# Antibody Fv variants against Rickettsia typhi thioredoxin

A tryptophan just ahead of the active-site cysteines was the landmark of this site on Rickettsia typhi thioredoxin. All structures and binding effects described here were computed, and experiments might show something different.

Target sequence: MVNNVTDISFKNEVLESDLPVIVDFWAEWCGPCKMLIPIIDEISKELQDKVKVLKMNIDENPKTPSEYGVRSIPTIMLFKNGEQKDTKIGLQQKKSLLDWINKSI

Starting Fv: VH: QVQLQQSGPRLVRPSQTLSLTCAISGDLDPGKKYAYSWIRQSPSRGLEWLGRTFPFVSGMNDYAVSVKSRITVNPDTSRNQFTLQLNSVTPEDTALYYCARSLADGYYFDIWGQGTLVTVSS VL: QSALTQPASVSGSPGQSITISCTGTSSDIEEIDLVSWYQQHPDKAPKVLLYEVTKRPSGVSSRFSGSKSGNTASLTISGLQAEDQADYHCSSFASNNQFVFGGGTKLTVL

Modelled complex:
């Protein structure tokens, strides 16, 4: 189960993380986002010592998505050493996400 | 009962901006969230989805890769409308333009406008 | 964005069944169940017949059914009627939040 991150916890959980962090921006009304959840859960388990995987609900946490320019969901952002390094927009297949993450960490 | 009514010019000159409006009328399901799309049709390319907006969320859009550098879809919730703006048009943008509705968590277009034939020509 | 491949035309006689194919990539069709089908009569907007491969909206005849196998989705029209003469379009919701359409199939009822 992928843990939630909030506007309040984002600095500590994402920007100050020793591991690369994947953040999945989602909302309850977003069908593709809900389809992505089990895929992200599988990736989190397979890479648990190499990457930290979190999700952020954009309706409950409007500040961070605005700051990072999230204009479409799902959006999956990779953070490394406190910086946004790359972004994937829209529904993604597991293999595509794994390949993308492995190239970036 | 829900209807989409399109309006806008039928002739646009090359390099100008194509602007269309889609007005939403009738009773929406009060607990449902909808997205609104523009889709165009031409003999050479068939149906082509251009983009959608989610009026209940500010600044949230999905755009087709083929046009994302030129397209803006804006909701106007105070008028129950949404618009298409397609910049820098060429004759290849000549098509029959539709607006269409889907559930925000749906993947099909259940209500379509009547269509507006737009010709891009000098 | 990828196009879905449909036959340009099909024909059938009244009372027969016909099938229209829609072929895409693994990410367009095989790995995801978000195929929809639309009927379009001349000078009319498309009307949805099926969504999520097999589901029919209220008011759509059970003569229309859908399936998929591998990278190919199919629309089957049973008990063909004259009013079924129309264009038929498949669509999929694809990666990167893209809706893609097939090129369309013209059905002629003989």
């Amino acid at each position: 189960m992928v843990n939630n991150v909030t506007d309040i916890s984002f600095k500590n959980e994402v920007l100050e993380s020793d591991l690369p962090v994947i953040v999945d921006f989602w909302a309850e009304w977003c069908g593709p986002c809900k389809m992505l959840i089990p895929i992200i859960d599988e990736i989190s388990k397979e890479l648990q010592d190499k990457v930290k995987v979190l999700k952020m609900n954009i309706d409950e946490n409007p500040k961070t998505p605005s700051e990072y320019g999230v204009r479409s969901i799902p959006t999956i952002m990779l953070f490394k050493n406190g910086e946004q390094k790359d972004t994937k927009i829209g529904l993604q297949q597991k293999k595509s996400l794994l390949d993308w993450i492995n190239k970036s960490i | 009962q829900v209807q989409l009514q399109q309006s806008g010019p039928r002739l646009v000159r090359p390099s100008q901006t194509l602007s269309l409006t889609c007005a939403i009328s009738g009773d929406l399901d009060p607990g449902k969230k909808y997205a609104y799309s523009w889709i165009r049709q031409s003999p050479s390319r068939g149906l082509e989805w251009l983009g959608r907006t989610f009026p209940f969320v500010s600044g949230m859009n999905d755009y087709a890769v083929s046009v994302k550098s030129r397209i803006t879809v804006n909701p106007d919730t105070s008028r129950n409308q949404f618009t298409l703006q397609l910049n820098s048009v060429t004759p290849e943008d000549t098509a029959l333009y539709y607006c269409a509705r889907s559930l925000a968590d749906g993947y099909y277009f259940d209500i379509w406008g009547q269509g507006t034939l737009v010709t891009v020509s000098s | 964005q990828s196009a879905l491949t449909q036959p340009a035309s099909v024909s059938g006689s009244p009372g027969q069944s016909i099938t229209i194919s829609c072929t895409g990539t693994s990410s367009d069709i095989e790995e995801i169940d978000l195929v929809s089908w639309y009927q379009q009569h001349p000078d009319k907007a498309p009307k949805v017949l099926l969504y999520e491969v097999t589901k029919r909206p209220s008011g759509v005849s059970s003569r229309f059914s859908g399936s998929k196998s591998g990278n190919t989705a199919s629309l089957t029209i049973s008990g063909l009627q004259a009013e079924d003469q129309a264009d038929y379009h498949c669509s999929s919701f694809a990666s990167n939040n893209q809706f893609v359409f097939g090129g369309g199939t013209k059905l002629t009822v003989l």

Numbering runs sequentially along each chain, not by an antibody scheme. Binder residues are marked VH or VL, and unmarked residues belong to the target. Each variant was compared with the baseline, the best design up to that point.

## The VH loops at W29 and the V70–I73 stretch

VH K33F replaced a CDR-H1 lysine that lay against target W29. The variant ranked far worse, and no reliable pose emerged. A rigid ring may not have fitted where the flexible lysine did.

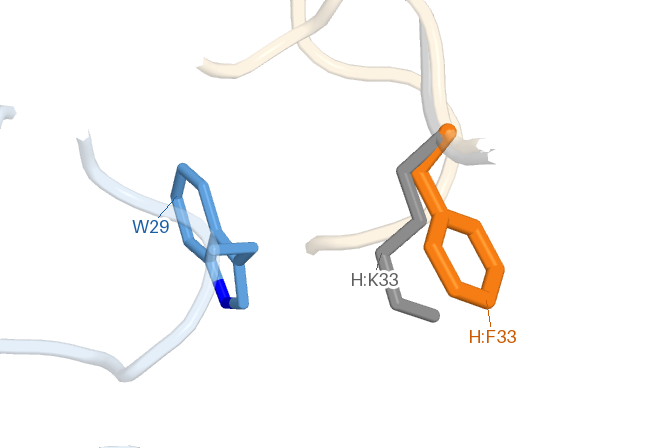
VH K33F is overlaid on the earlier pose near W29, with the old side chain gray, the new one orange and the target blue. The close-ups each come from a single predicted structure, whose polar contacts are dashed; only those that persist from model to model count as bonds in the text.

In CDR-H2, VH M60Y changed a methionine that touched R71 and S72. The modelled interaction got stronger, and this variant became the baseline. Tyrosine kept both contacts and also reached I58, V70 and I73, suggesting that its ring covered a hydrophobic patch the methionine had left open.

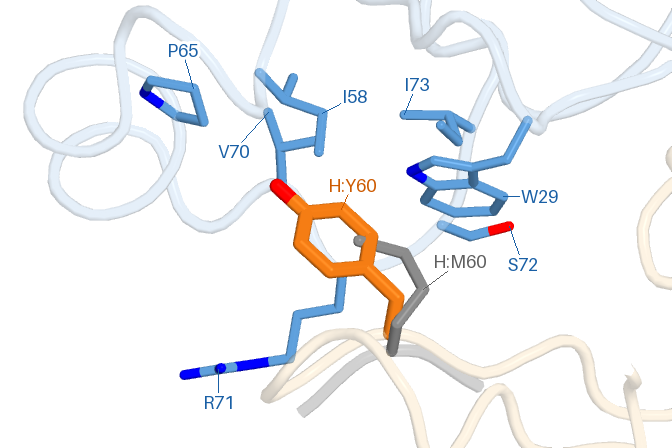
VH M60Y is shown with target I58 and V70 through I73.

VH F56V shrank one of the CDR-H2 side chains resting on W29. It was inferior by the score. Valine still met W29, and VH A104 now packed there too, but VL N97 lost contact with G90. The broader phenylalanine probably suited the indole better.

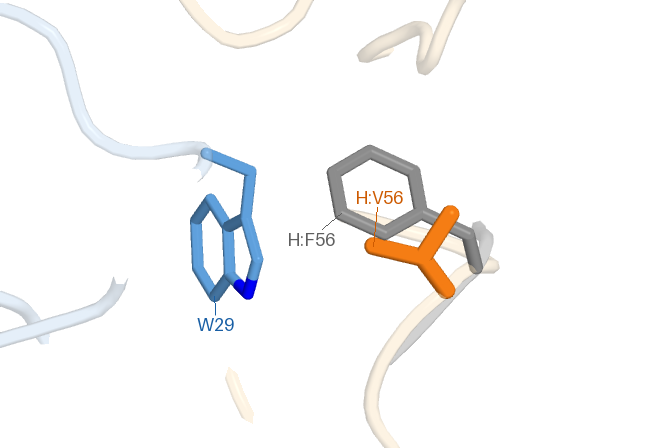
VH F56V is shown beside target W29.

VH A104M lengthened a CDR-H3 alanine that only grazed W29 and G31. It was predicted to impair binding severely. The complex could not be modelled with confidence, so a lack of room for methionine remained only a plausible explanation.

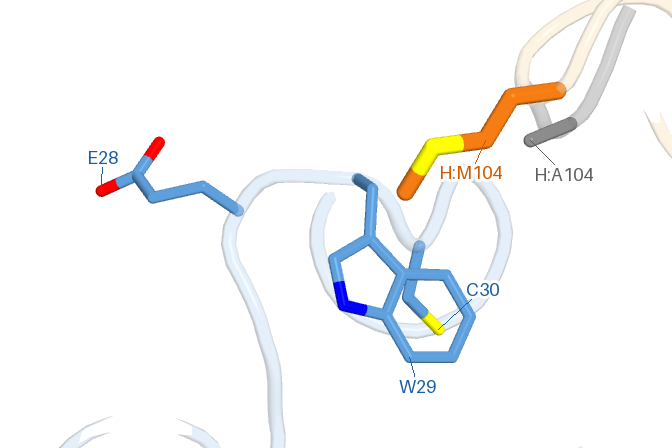
VH A104M is overlaid on the earlier pose near target E28, W29 and C30.

## Around I73, L91 and W29

VL N97L replaced a CDR-L3 asparagine that hydrogen-bonded to the backbone of I73 and L91 and lay against G90. The modelled interaction got weaker. Leucine touched P32 and G90, but its side chain could not form those bonds. VH Y60 also lost I73, and VL N96 lost its bonds to L91 and Q92, suggesting that the asparagine helped position both chains.

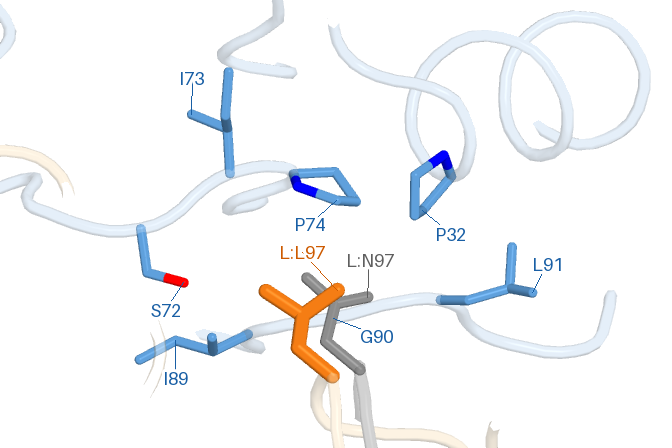
VL N97L is shown among target P32, I73, G90 and L91.

VH Y60V put a short, branched residue in place of the tyrosine spanning I58 and V70 through I73. This variant ranked far worse. Valine only skimmed W29, I58, R71 and S72, apparently too short to cover the patch. VL N97 gained a hydrogen bond to S72 but let go of G90 and L91.

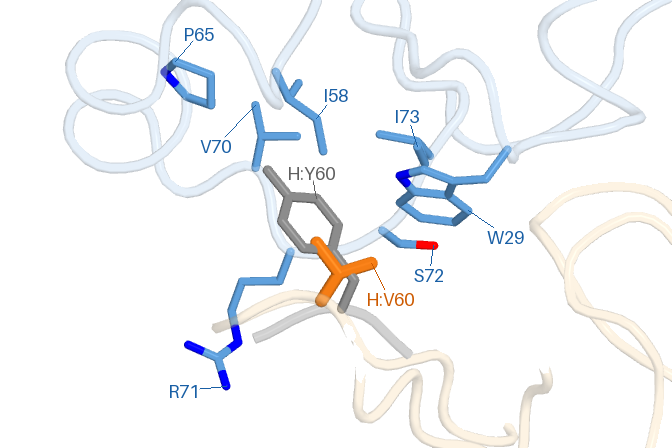
VH Y60V is shown with target W29, I58, R71 and S72.

VH Y60G removed the side chain from that same patch entirely. It was predicted to destabilize the complex greatly. No dependable pose was found; lost packing and a more flexible loop could both have contributed.

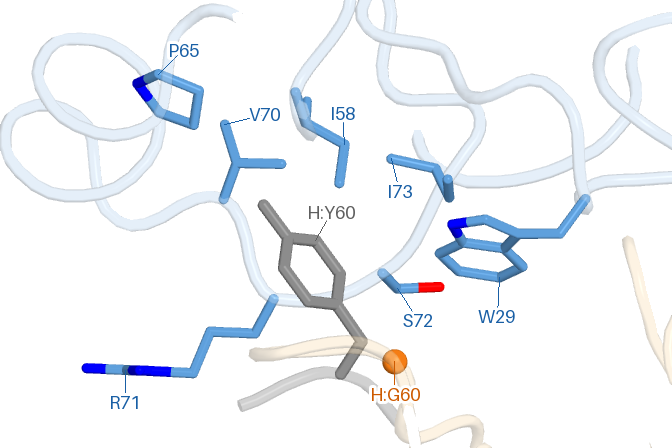
VH Y60G is overlaid on the earlier pose near target I58 and V70 through I73.

VH A104L placed a branched side chain where alanine lightly touched W29 and G31. It was far inferior by the score, and its placement was uncertain. Together with the methionine result, this suggested little spare room at the position.

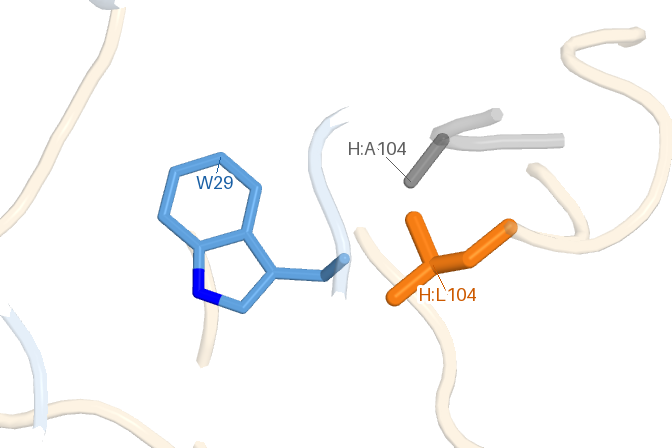
VH A104L is shown next to target W29.

VL N96G replaced a CDR-L3 asparagine that made a backbone-to-backbone hydrogen bond with L91 and also bonded to Q92. The variant ranked far better and was carried forward. Glycine kept the L91 bond and gave up Q92, so the contacts did not explain the gain. Its freer backbone may have relieved strain in the loop.

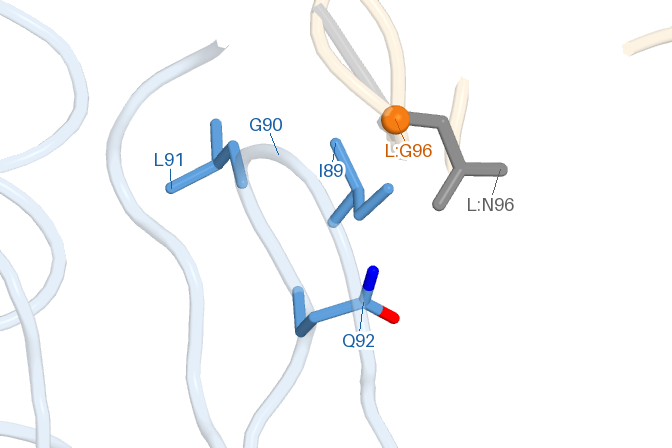
VL N96G is shown along target I89 through Q92.

VH Y60W enlarged the ring lying on I58 and V70 through I73. The modelled interaction became much weaker. Tryptophan touched the same residues as tyrosine, leaving no obvious cause. Since smaller residues had also trailed tyrosine, the patch may have needed a particular shape more than bulk.

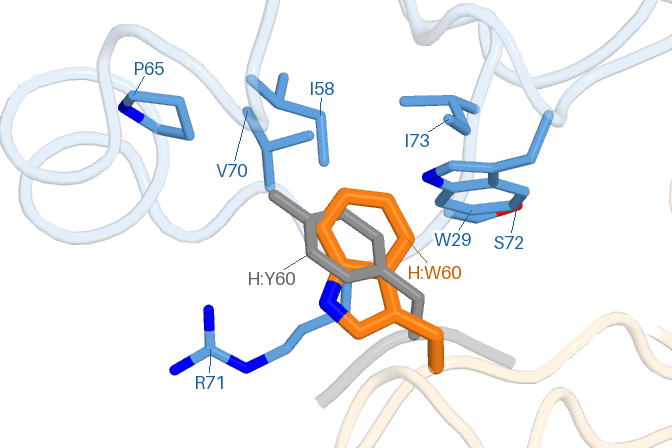
VH Y60W is shown against target I58, P65 and V70 through I73.

VL N97W introduced an indole where asparagine touched G90 and bonded to the I73 and L91 backbone. It was predicted to impair binding sharply and gave no trustworthy pose. As with leucine, loss of the asparagine's hydrogen bonds was a likely cause, perhaps compounded by crowding.

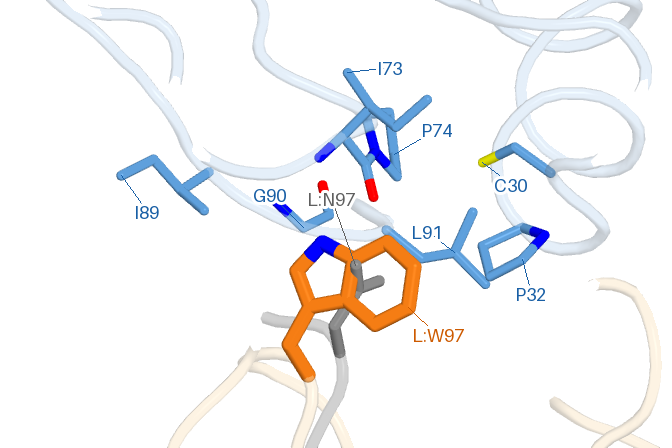
VL N97W is shown with target P32, I73, G90 and L91.

VL S95G removed a serine side chain at the fringe of L91, Q92 and Q93. This variant ranked worse. Glycine only brushed L91, while VL F93 lost its packing there and VL G96 its backbone bond. VL N97 traded its G90 contact for a bond to S72. Adjacent glycines may have left the loop too loose.

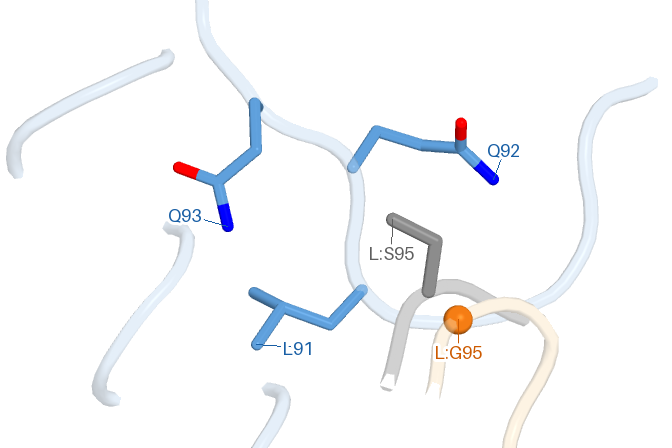
VL S95G is shown near target L91, Q92 and Q93.

VH N61E added a negative charge at a CDR-H2 residue whose backbone bonded to that of R71. The replacement was predicted to destabilize the complex. Glutamate kept that bond and formed a salt bridge with R71, and VL N97 bonded to S72. However, VL F93 came away from L91 and VL N97 from G90, losses that may have outweighed the new polar contacts.

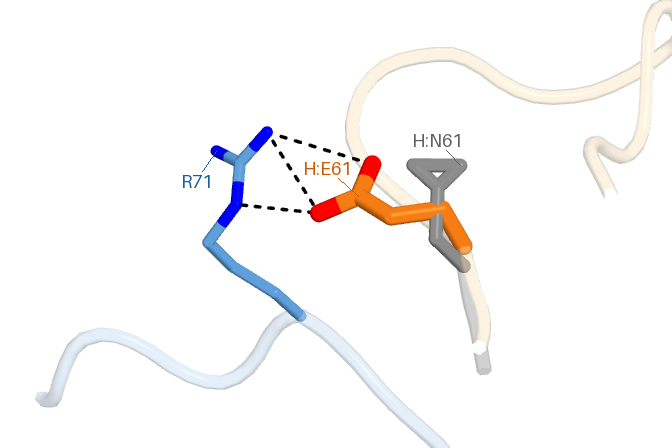
VH N61E is shown beside target R71.

## The G31–M35 helix and the Q93 edge

VH Y107F removed the hydroxyl from a CDR-H3 tyrosine that bonded to the G31 backbone and rested on G31, P32 and M35. It was superior by the score and became the baseline. Phenylalanine retained the packing without the bond, and VH D105 gained a backbone-to-backbone bond with W29. Losing the hydroxyl perhaps let the loop settle more favorably.

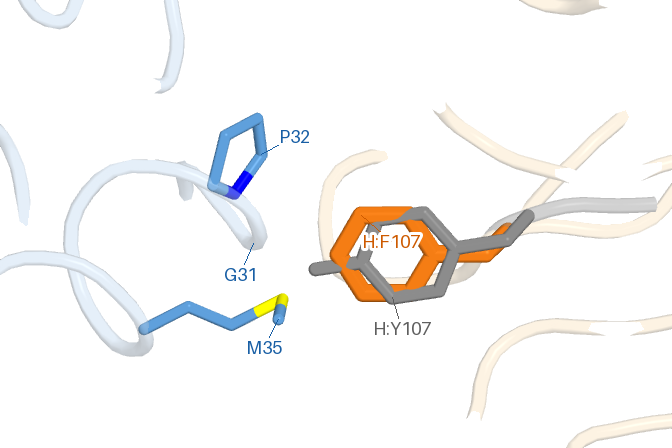
VH Y107F is shown against target G31, P32 and M35.

VL E31D shortened a CDR-L1 glutamate that scarcely reached Q93. The ranking was essentially unchanged, and the baseline was kept. Aspartate was equally marginal at Q93, and VL I32 lost contact with M35. This edge probably contributed little.

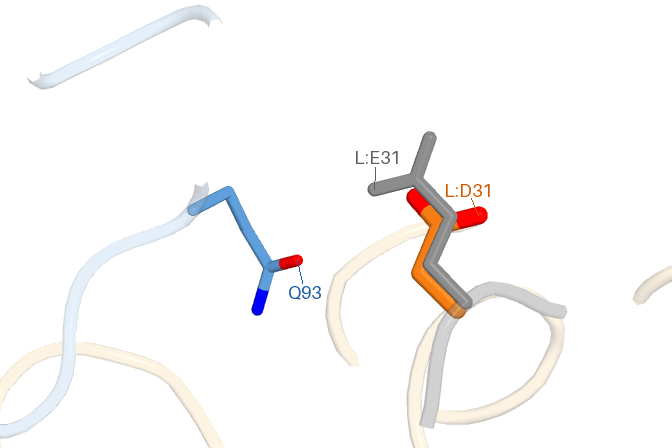
VL E31D is shown near target Q93.

VH F107H exchanged the phenyl ring on G31, P32 and M35 for a smaller, more polar one. The modelled interaction weakened. Histidine retained only G31, and VL I32 also parted from M35. The proline and methionine surface likely preferred a more hydrophobic partner.

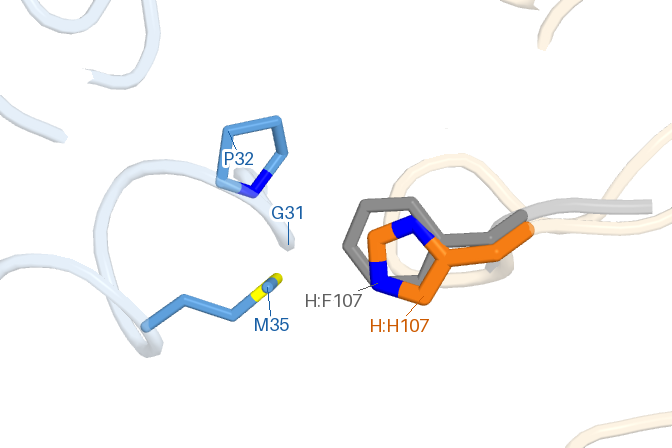
VH F107H is shown with target G31, P32 and M35.

## The interface as a whole

The best design combined VH M60Y, VL N96G and VH Y107F. It ranked far better than the start, and its interface was predicted with confidence.

Final Fv: VH: QVQLQQSGPRLVRPSQTLSLTCAISGDLDPGKKYAYSWIRQSPSRGLEWLGRTFPFVSGYNDYAVSVKSRITVNPDTSRNQFTLQLNSVTPEDTALYYCARSLADGFYFDIWGQGTLVTVSS VL: QSALTQPASVSGSPGQSITISCTGTSSDIEEIDLVSWYQQHPDKAPKVLLYEVTKRPSGVSSRFSGSKSGNTASLTISGLQAEDQADYHCSSFASGNQFVFGGGTKLTVL

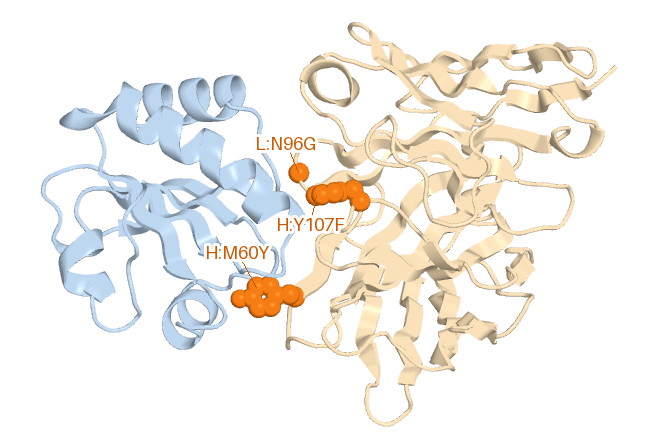
The final complex is shown with the target pale blue, the binder pale orange and the side chains that differ from the start as orange spheres.

The predictions favored aromatic rings matched to each patch: phenylalanine at VH 56 against W29, tyrosine at VH 60 across I58 and V70 through I73, and phenylalanine at VH 107 on G31, P32 and M35. Near W29, they also preferred lysine to phenylalanine at VH 33 and a small residue at VH 104. VH F54, VH V57, VL I32, VL L34 and VL F93 supplied further packing but were never varied.

Along the target's backbone, the predictions favored asparagine at VL 97, bonding to I73 and L91, with glycine at VL 96 and serine retained at VL 95. VH N61 paired with the R71 backbone. Among the untested positions, VH D62 bonded to S72, and VH D105 bonded to W29 and formed a salt bridge with K34.

The predictions argued against bulk at VH 104, hydrophobic residues at VL 97, much smaller or larger residues at VH 60, histidine at VH 107 and glutamate at VH 61. Fit appeared to matter more than added polar contacts: two of the retained replacements each gave up a hydrogen bond, while the variant that added a salt bridge to R71 ranked worse.